The target is a NUDIX hydrolase from the Parcubacteria group.

Target sequence: MRIPIVNEQDNLLYFKDKSERDKRKEITRSSSLIIFNEKGEVLLAKRSKNKKNSPNVWGPSAEGSLEEGDTYESNAIKEAEEEIGIKLDNVIIGPKRRESDNYHEYFIQCFFATISSSTKFTL

Starting minibinder sequence: MKRYRIIPVKNPDLSLLNGPTPEDVKEIIRESGAEEPGDLLDLLMALLALYAKKAGKTFEEFMEAFAEVEKFVRENFEDLDVEDLVN

This is the structural model for those sequences.
Amino acid sequence: MRIPIVNEQDNLLYFKDKSERDKRKEITRSSSLIIFNEKGEVLLAKRSKNKKNSPNVWGPSAEGSLEEGDTYESNAIKEAEEEIGIKLDNVIIGPKRRESDNYHEYFIQCFFATISSSTKFTL
Amino acid sequence: MKRYRIIPVKNPDLSLLNGPTPEDVKEIIRESGAEEPGDLLDLLMALLALYAKKAGKTFEEFMEAFAEVEKFVRENFEDLDVEDLVN
Repeated sequence: MRIPIVNEQDNLLYFKDKSERDKRKEITRSSSLIIFNEKGEVLLAKRSKNKKNSPNVWGPSAEGSLEEGDTYESNAIKEAEEEIGIKLDNVIIGPKRRESDNYHEYFIQCFFATISSSTKFTL
Repeated sequence: MKRYRIIPVKNPDLSLLNGPTPEDVKEIIRESGAEEPGDLLDLLMALLALYAKKAGKTFEEFMEAFAEVEKFVRENFEDLDVEDLVN
């Protein structure tokens, strides 16, 4: 599996196997998704206690790194299906951030979506 | 009067959040366990978007508000006072 490596302007430099990434130097791309329903509720997801970065912290409904061939938008839709089992037709683009944390360097593009309160989730 | 309600869905790692007061927001931030600005900003994005939706704010108003929150968090993360975020 290859991931995009970008510069500080979010321009693509090259693709690299994820296992070979230098987390301290190479910047990657991620999408996040925040889902609401018609009742005005926001879906939060809890990070697994087994993850090394920010375990047991509540965060966005879905989140994940882009792979080769993904756009920020297509990745957000993909992550929703993979992580919570919902298929979204479209999303609304939100804020984009450049993050540097203890685990890696990345850009993250947030998206929003609205679903029915009757929607079932699959983990 | 409840301060906020986290409504668990079938999966224990998912929750629905509805109707937090400003004090509930402060408590959620304090208990978040965020170790980096990005962790806090992920949570604040959801909370601010929820507030904006309930208050009838436009998408542009939300985007402007989040930009100000982001600037504040990045400038103050090491000594962040949650009172400043919600007041």

All structures and binding effects here are computed predictions that only experiments could confirm.

## Trial 1

Q: The binder's Leu17 pairs backbones with the target's Val42, and its Glu70 rests against the target's Arg97. What happens with phenylalanine in place of Leu17 and aspartate in place of Glu70?

A: Predicted affinity decreases sharply, and no reliable pose emerges. The ring may crowd the strand pairing, or aspartate may be too short to reach the arginine.

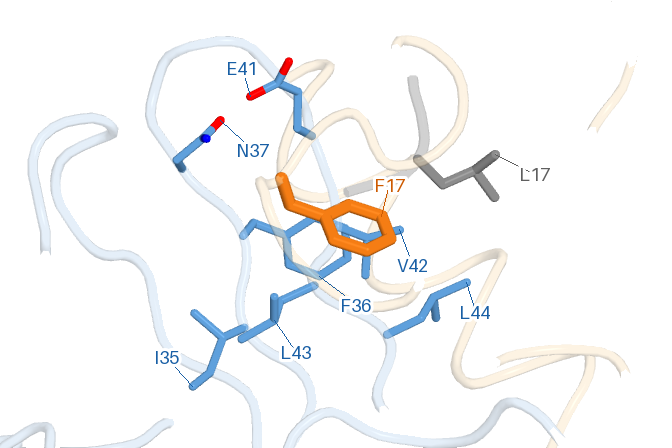
Phenylalanine in place of Leu17 near the target's Val42, with old side chains gray, new ones orange and target residues blue. Only one of the repeated predictions is pictured each time, with dashes for its possible hydrogen bonds; a bond that most other predictions lack is treated as absent in the text.

## Trial 2

Q: The binder's Glu36 touches the target's Asp101 and hydrogen-bonds to Asn102, while its Phe66 lies on the target's Pro95 and Arg97. What about glutamine in place of Glu36 and alanine in place of Phe66?

A: The modelled interface deteriorates. Gln36 keeps the hydrogen bond, but Ala66 loses the target's Arg97, and in the shifted pose the binder's Met45 leaves its hydrophobic partners. Removing the ring may loosen that packing.

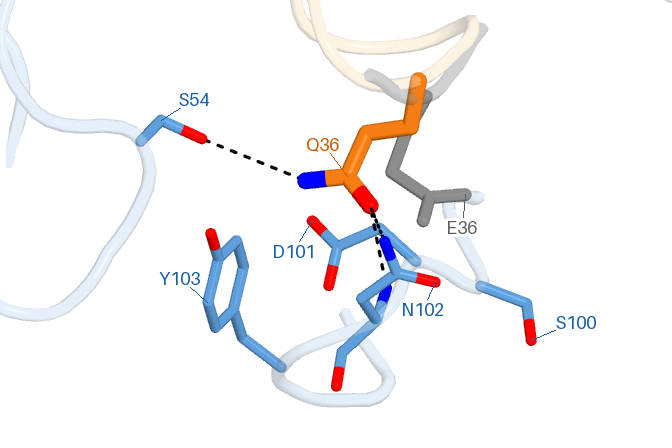
Glutamine in place of Glu36, with the target's Asp101, Asn102 and Tyr103.

## Trial 3

Q: The binder takes glycine in place of Leu14, tyrosine in place of Phe62, phenylalanine in place of Met63 and threonine in place of Glu70. Leu14 nestles among the target's Ala45, Ile84, Phe121 and Leu123; the others cover its Gly94, Pro95, Arg97 and Phe112. What follows?

A: The set is predicted to be very harmful, leaving the binder's placement uncertain. Glycine would vacate a hydrophobic pocket while the other edits reshape a second patch.

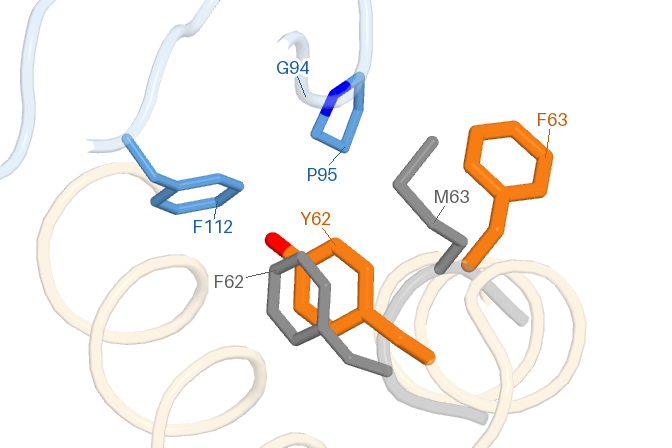
Phenylalanine in place of Met63 and tyrosine in place of Phe62, by the target's Gly94, Pro95 and Phe112.

## Trial 4

Q: The binder's Gly38 and Glu70 meet the target's Arg97, its Lys53 leans on the target's Phe36, and its Glu35 has no steady partner. What comes of leucine in place of both Glu35 and Glu70, proline in place of Gly38 and phenylalanine in place of Lys53?

A: This is computed to be strongly unfavorable, with no dependable pose. Proline may disturb Gly38's backbone hydrogen bond, and Leu70 removes a negative charge beside the arginine.

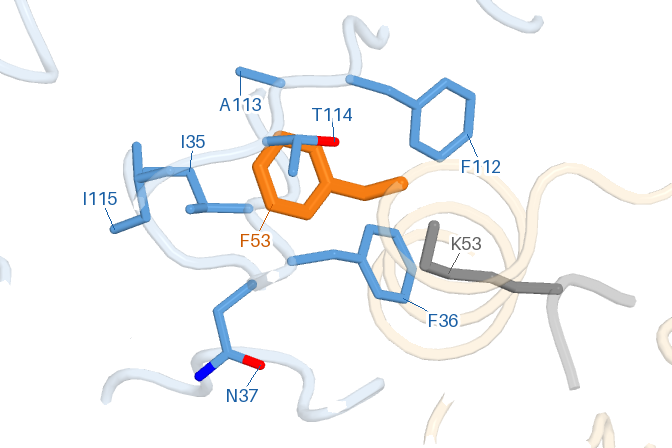
Phenylalanine in place of Lys53, near the target's Phe36 and Phe112.

## Trial 5

Q: The binder's Asn18 touches the target's Glu41, Lys53 its Phe36, and Gly38 and Glu70 its Arg97. What happens with serine in place of Asn18, threonine in place of Gly38, isoleucine in place of Lys53 and glutamine in place of Glu70?

A: Predicted affinity decreases steeply, and the binder cannot be placed reliably. The surroundings of the target's Arg97 may be sensitive, though no edit is tested alone.

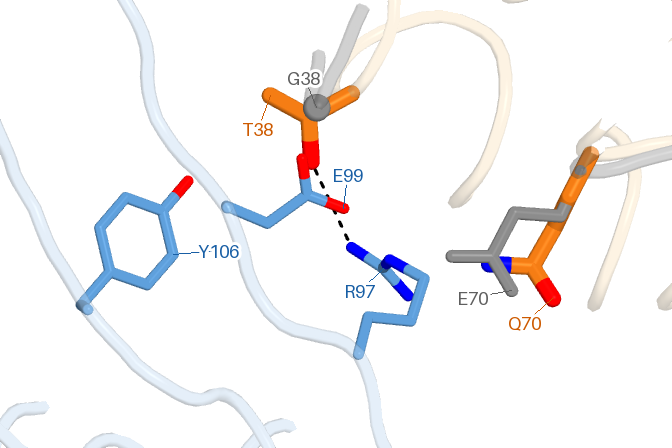
Threonine in place of Gly38 and glutamine in place of Glu70, around the target's Arg97.

## Trial 6

Q: The binder's Asp39 has no steady partner, and its Lys54 grazes the target's Lys39 and Gly40. What about glutamate in place of Asp39 and arginine in place of Lys54?

A: The pair is predicted to be harmless but no gain, so the incumbent stays. Glu39 reaches the target's Ser54 and Val57, but the pose shifts and the binder's Leu17 loses its backbone pairing. Gains and losses apparently cancel.

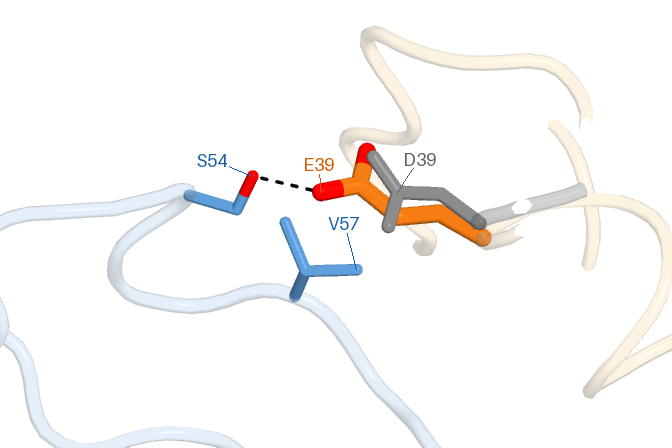
Glutamate in place of Asp39, with the target's Ser54 and Val57.

## Trial 7

Q: The binder takes glutamine in place of Asn11, valine in place of Leu14, tyrosine in place of Asp39 and isoleucine in place of Phe62. Asn11 touches the target's Leu123, Leu14 fills the Ile84 pocket, Asp39 is unengaged, and Phe62 covers the target's Pro95 and Phe112. How does it fare?

A: The modelled interface deteriorates severely, with no trustworthy pose. Shrinking two hydrophobic anchors together may be too much.

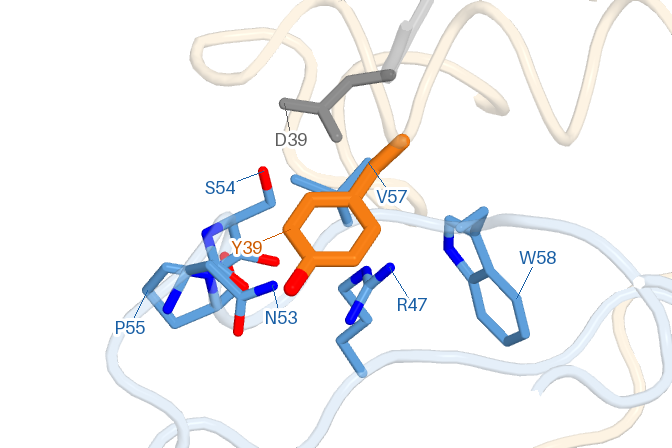
Tyrosine in place of Asp39, near the target's Ser54, Val57 and Trp58.

## Trial 8

Q: The binder's Val9 is unengaged, Ala46 meets the target's Ile34, Lys53 meets its Phe36, and Arg74 forms a salt bridge with its Glu99. What follows from phenylalanine in place of Val9, valine in place of Ala46, arginine in place of Lys53 and asparagine in place of Arg74?

A: The combination is computed to be highly unfavorable, and the pose is unresolved. Branched valine might crowd the helix face, but the cause remains open.

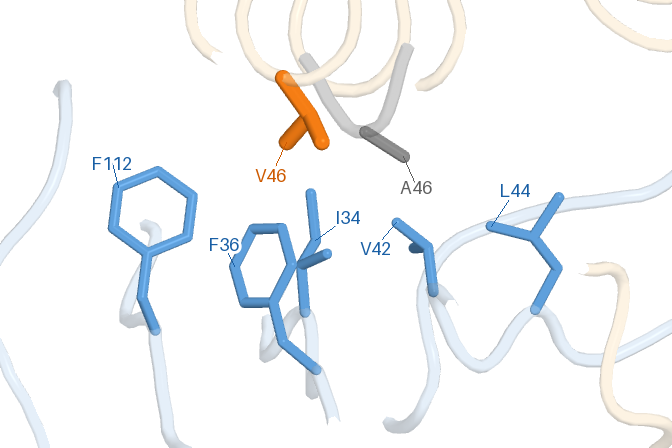
Valine in place of Ala46, facing the target's Ile34, Val42 and Leu44.

## Trial 9

Q: The binder takes glutamate in place of Leu16, threonine in place of Ser32, lysine in place of Tyr51 and threonine in place of Arg74. Leu16 touches the target's Leu43, Ser32 brushes its Val57, Tyr51 is unengaged, and Arg74 pairs with its Glu99. What results?

A: Predicted affinity decreases. The binder docks differently, with Thr32 pairing backbones with the target's Trp58 while Glu16 and Thr74 find no partners. The rearrangement obscures which edit matters.

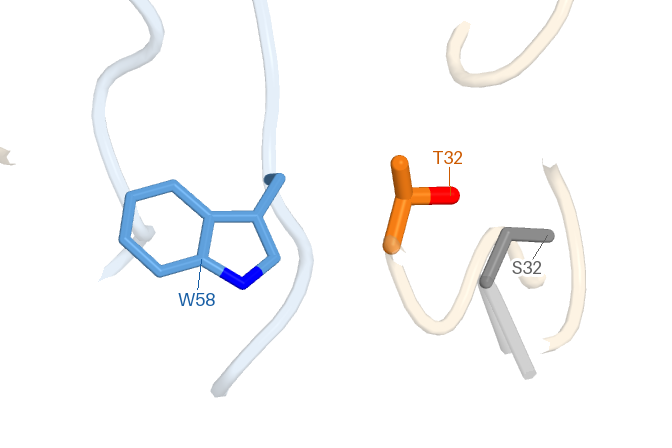
Threonine in place of Ser32, beside the target's Trp58.

## Trial 10

Q: The binder's Leu14 occupies the target's Ile84 pocket, and its Phe66 covers the target's Pro95 and Arg97. What about asparagine in place of Leu14 and leucine in place of Phe66?

A: The pair is predicted to be very harmful, and no convincing pose forms. A polar amide probably suits the greasy pocket poorly, and leucine offers less surface than the ring.

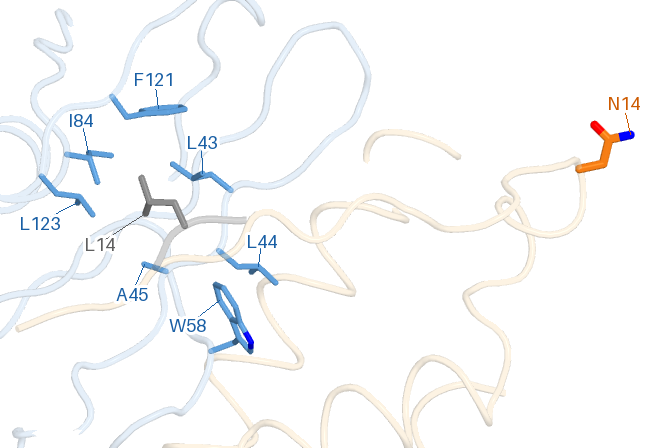
Asparagine in place of Leu14, among the target's Ala45, Ile84, Phe121 and Leu123.

## Trial 11

Q: The binder's Leu14 fills that pocket, its Asn18 touches the target's Glu41, and its Pro20 is unengaged. What happens with valine in place of Leu14, glutamate in place of Asn18 and alanine in place of Pro20?

A: The modelled interface improves greatly, making this the incumbent. The binder's strand slides: Ala20 replaces Leu17 in pairing with the target's Val42, Ser15 pairs with its Lys46, Glu18 touches its Phe121, and Val14 leaves the pocket. Unlike proline, alanine has a backbone NH to donate, which may permit the new alignment. Valine also appears in trial 7, so its effect probably depends on context.

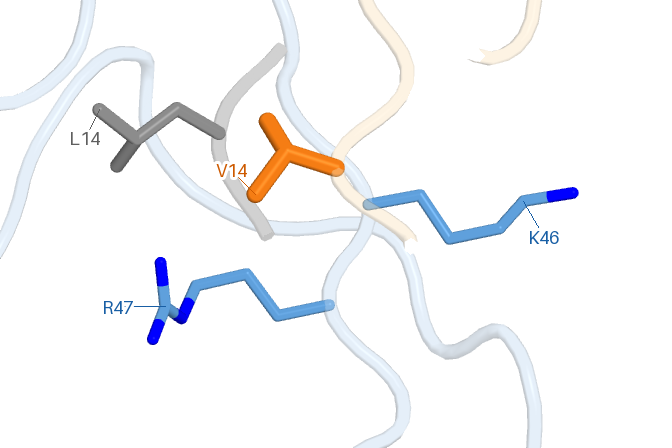
Valine in place of Leu14, near the target's Lys46 and Arg47.

## Trial 12

Q: The binder's Asp13 now skims the target's Lys46 to Ser48, and its Phe59 skims the target's Ile93 and Gly94. What comes of asparagine in place of Asp13 and leucine in place of Phe59?

A: Predicted affinity increases, and both edits are kept. Asn13 bonds backbone to backbone with the target's Ser48, and Leu59 settles against its Ile92. Longer strand pairing and a snugger hydrophobic fit may both contribute.

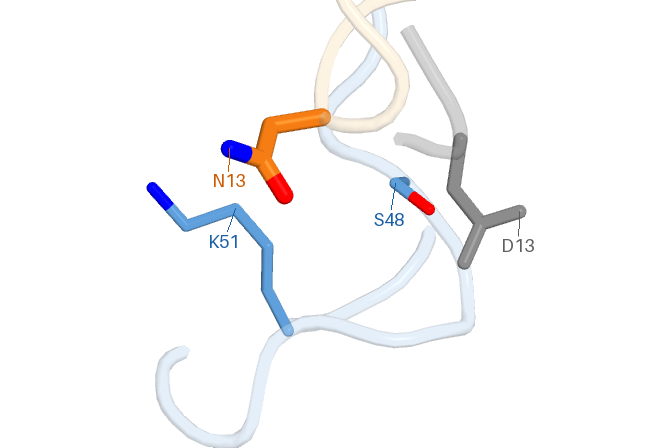
Asparagine in place of Asp13, with the target's Ser48 and Lys51.

## Trial 13

Q: The binder takes leucine in place of Asn13, alanine in place of Glu36, and methionine in place of both Ala46 and Phe62. Respectively, the old residues contact the target's Ser48, Asp101 and Asn102, Ile34, and Pro95 and Phe112. What follows?

A: The set is computed to be unfavorable. Met46 reaches further, to the target's Val42, Leu44, Gly59 and Pro60, but the hydrogen bonds to Ser48 and Asn102 vanish and Met62 loses the target's Pro95. Extra packing seemingly cannot repay those losses.

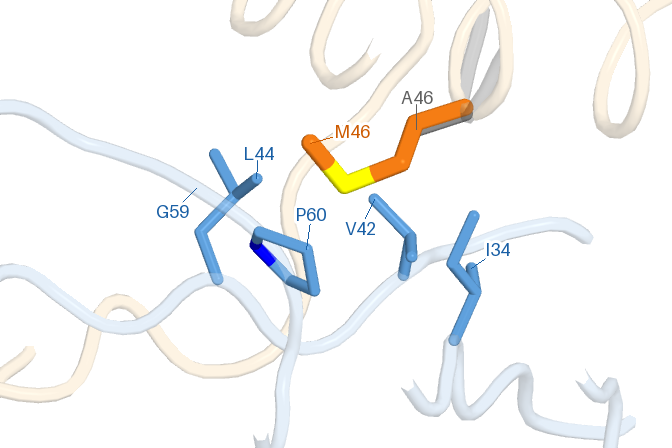
Methionine in place of Ala46, among the target's Ile34, Val42, Leu44 and Pro60.

## Trial 14

Q: The binder's Tyr4 is unengaged, Leu50 lies across the target's Phe36 and Gly40 to Val42, and Lys53 touches the same Phe36. What about leucine in place of Tyr4, lysine in place of Leu50 and arginine in place of Lys53?

A: The modelled interface deteriorates markedly. Arg53 adds a hydrogen bond to the target's Thr114, but Lys50 retains only its Gly40. Putting a charge on this hydrophobic patch is the likeliest cost.

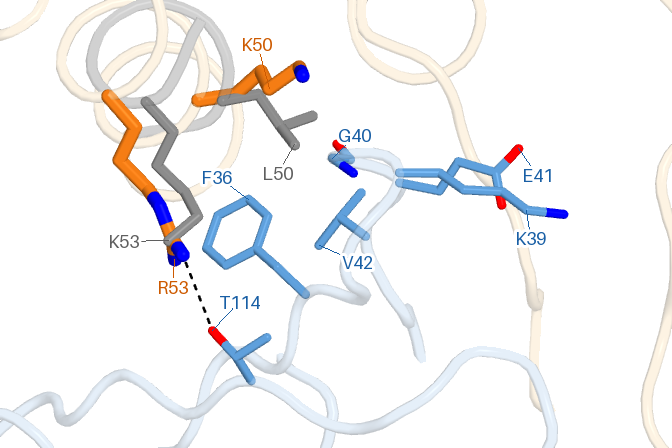
Lysine in place of Leu50 and arginine in place of Lys53, by the target's Phe36, Val42 and Thr114.

## Trial 15

Q: The binder takes asparagine in place of Lys10, glutamate in place of both Pro12 and Leu16, and isoleucine in place of Gly19. Lys10 touches the target's Leu123, Pro12 hydrogen-bonds to its Ser48, Leu16 now fills the Ile84 pocket, and Gly19 grazes the target's Glu41 and Val42. What results?

A: The edits are predicted to be helpful and join the incumbent. Asn10 and Glu12 make little contact, but Glu16 pairs backbones with the target's Lys46 and Ile19 rests on its Glu41. The binder's Leu17 now occupies the pocket. Unlike in trial 9, glutamate lies beside a lysine, which probably suits its charge.

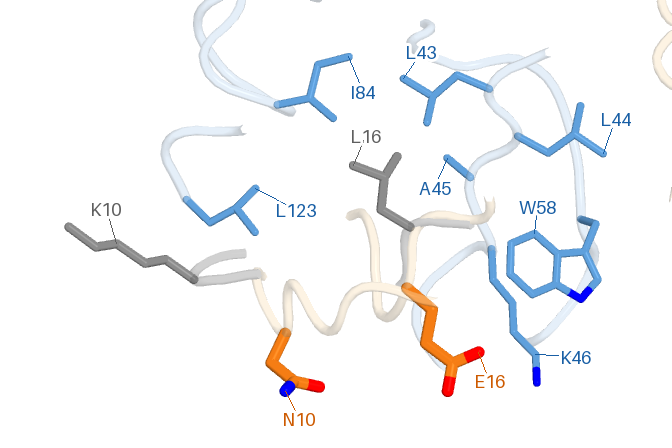
Glutamate in place of Leu16 and asparagine in place of Lys10, with the target's Lys46, Ile84 and Leu123.

## Trial 16

Q: The binder's Ser15 hydrogen-bonds to the target's Lys46, Met45 lies among its Ile34, Pro95, Cys110 and Phe112, and Ala46 meets its Ile34 and Val42. What happens with aspartate in place of Ser15, isoleucine in place of Met45 and proline in place of Ala46?

A: Predicted affinity is essentially unchanged, and the incumbent stands. Asp15 adds hydrogen bonds to the target's Ser48 and Lys49, Ile45 loses its Cys110, and Pro46 keeps alanine's contacts. Compact nonpolar replacements seem tolerable here.

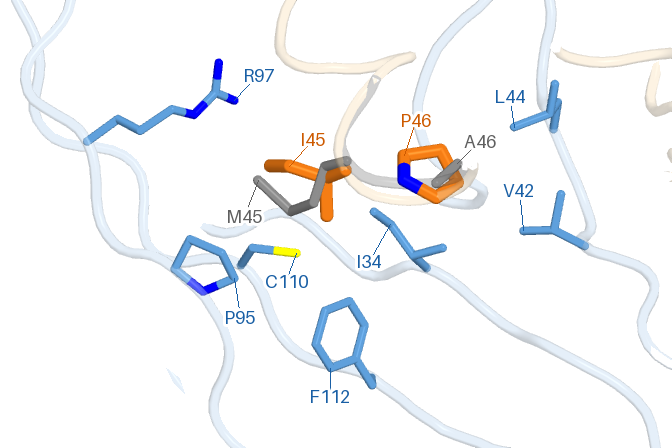
Isoleucine in place of Met45 and proline in place of Ala46, against the target's Ile34, Val42 and Phe112.

## Trial 17

Q: The binder's Glu16 pairs with the target's Lys46, Met45 sits in the patch around its Phe112, and Arg74 bridges to its Glu99 while close to its Arg97. What about leucine in place of both Glu16 and Arg74, and isoleucine in place of Met45?

A: The edits are computed to be neutral and are not kept. Leu16 preserves the backbone pairing, so that position apparently needs no charge, and Ile45 keeps methionine's partners. Leu74 loses the salt bridge, perhaps offset by relief from repulsion between the arginines.

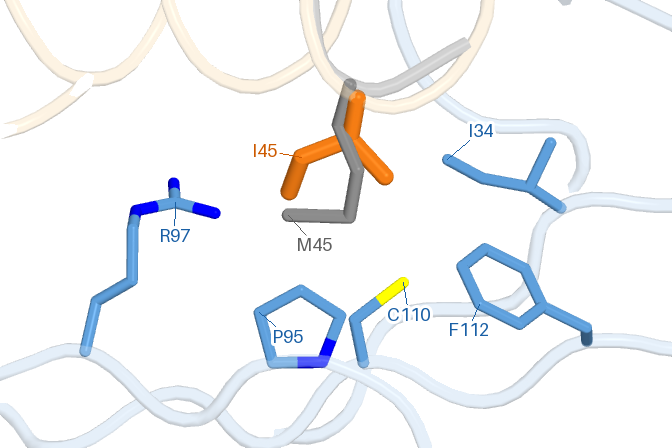
Isoleucine in place of Met45, with the target's Ile34, Pro95, Cys110 and Phe112.

## What the predictions favor

The best design combines the edits of trials 11, 12 and 15, with a confidently modelled interface and much higher predicted affinity than the start.

Final sequence: MKRYRIIPVNNENVSELEIATPEDVKEIIRESGAEEPGDLLDLLMALLALYAKKAGKTLEEFMEAFAEVEKFVRENFEDLDVEDLVN

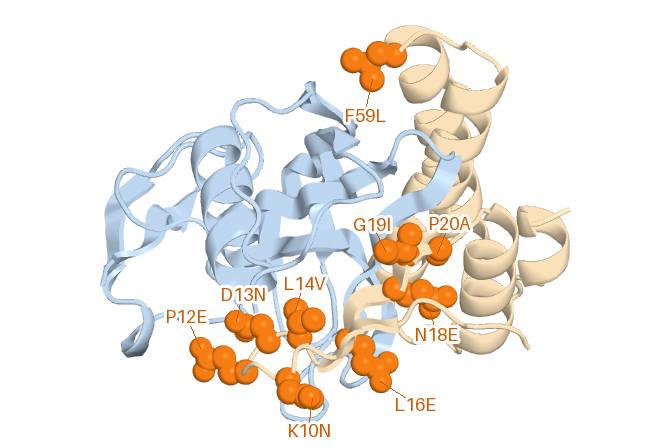
The final complex, with the target pale blue, the binder pale orange and side chains that differ from the start as orange spheres.

The predictions favor a binder strand hydrogen-bonded along the target's Val42 to Ser48, with alanine rather than proline at binder position 20. A leucine, finally Leu17, fills the pocket formed by the target's Leu43, Ala45, Ile84 and Phe121.

On the binder's helices, they favor methionine or isoleucine at 45, a compact residue at 46, leucine at 50 and 59, and phenylalanine at 62 and 66. Together these cover the target's hydrophobic face, including Ile34, Phe36, Ile92, Pro95 and Phe112. The target's Arg97 is met by the binder's Gly38 backbone and acidic Asp42 and Glu70, whereas the salt bridge from the binder's Arg74 appears dispensable.

Changes to avoid are a charge at binder position 50, smaller side chains at 62 or 66, and replacement of Gly38, Lys53 or Glu70, although each was tested only alongside other edits.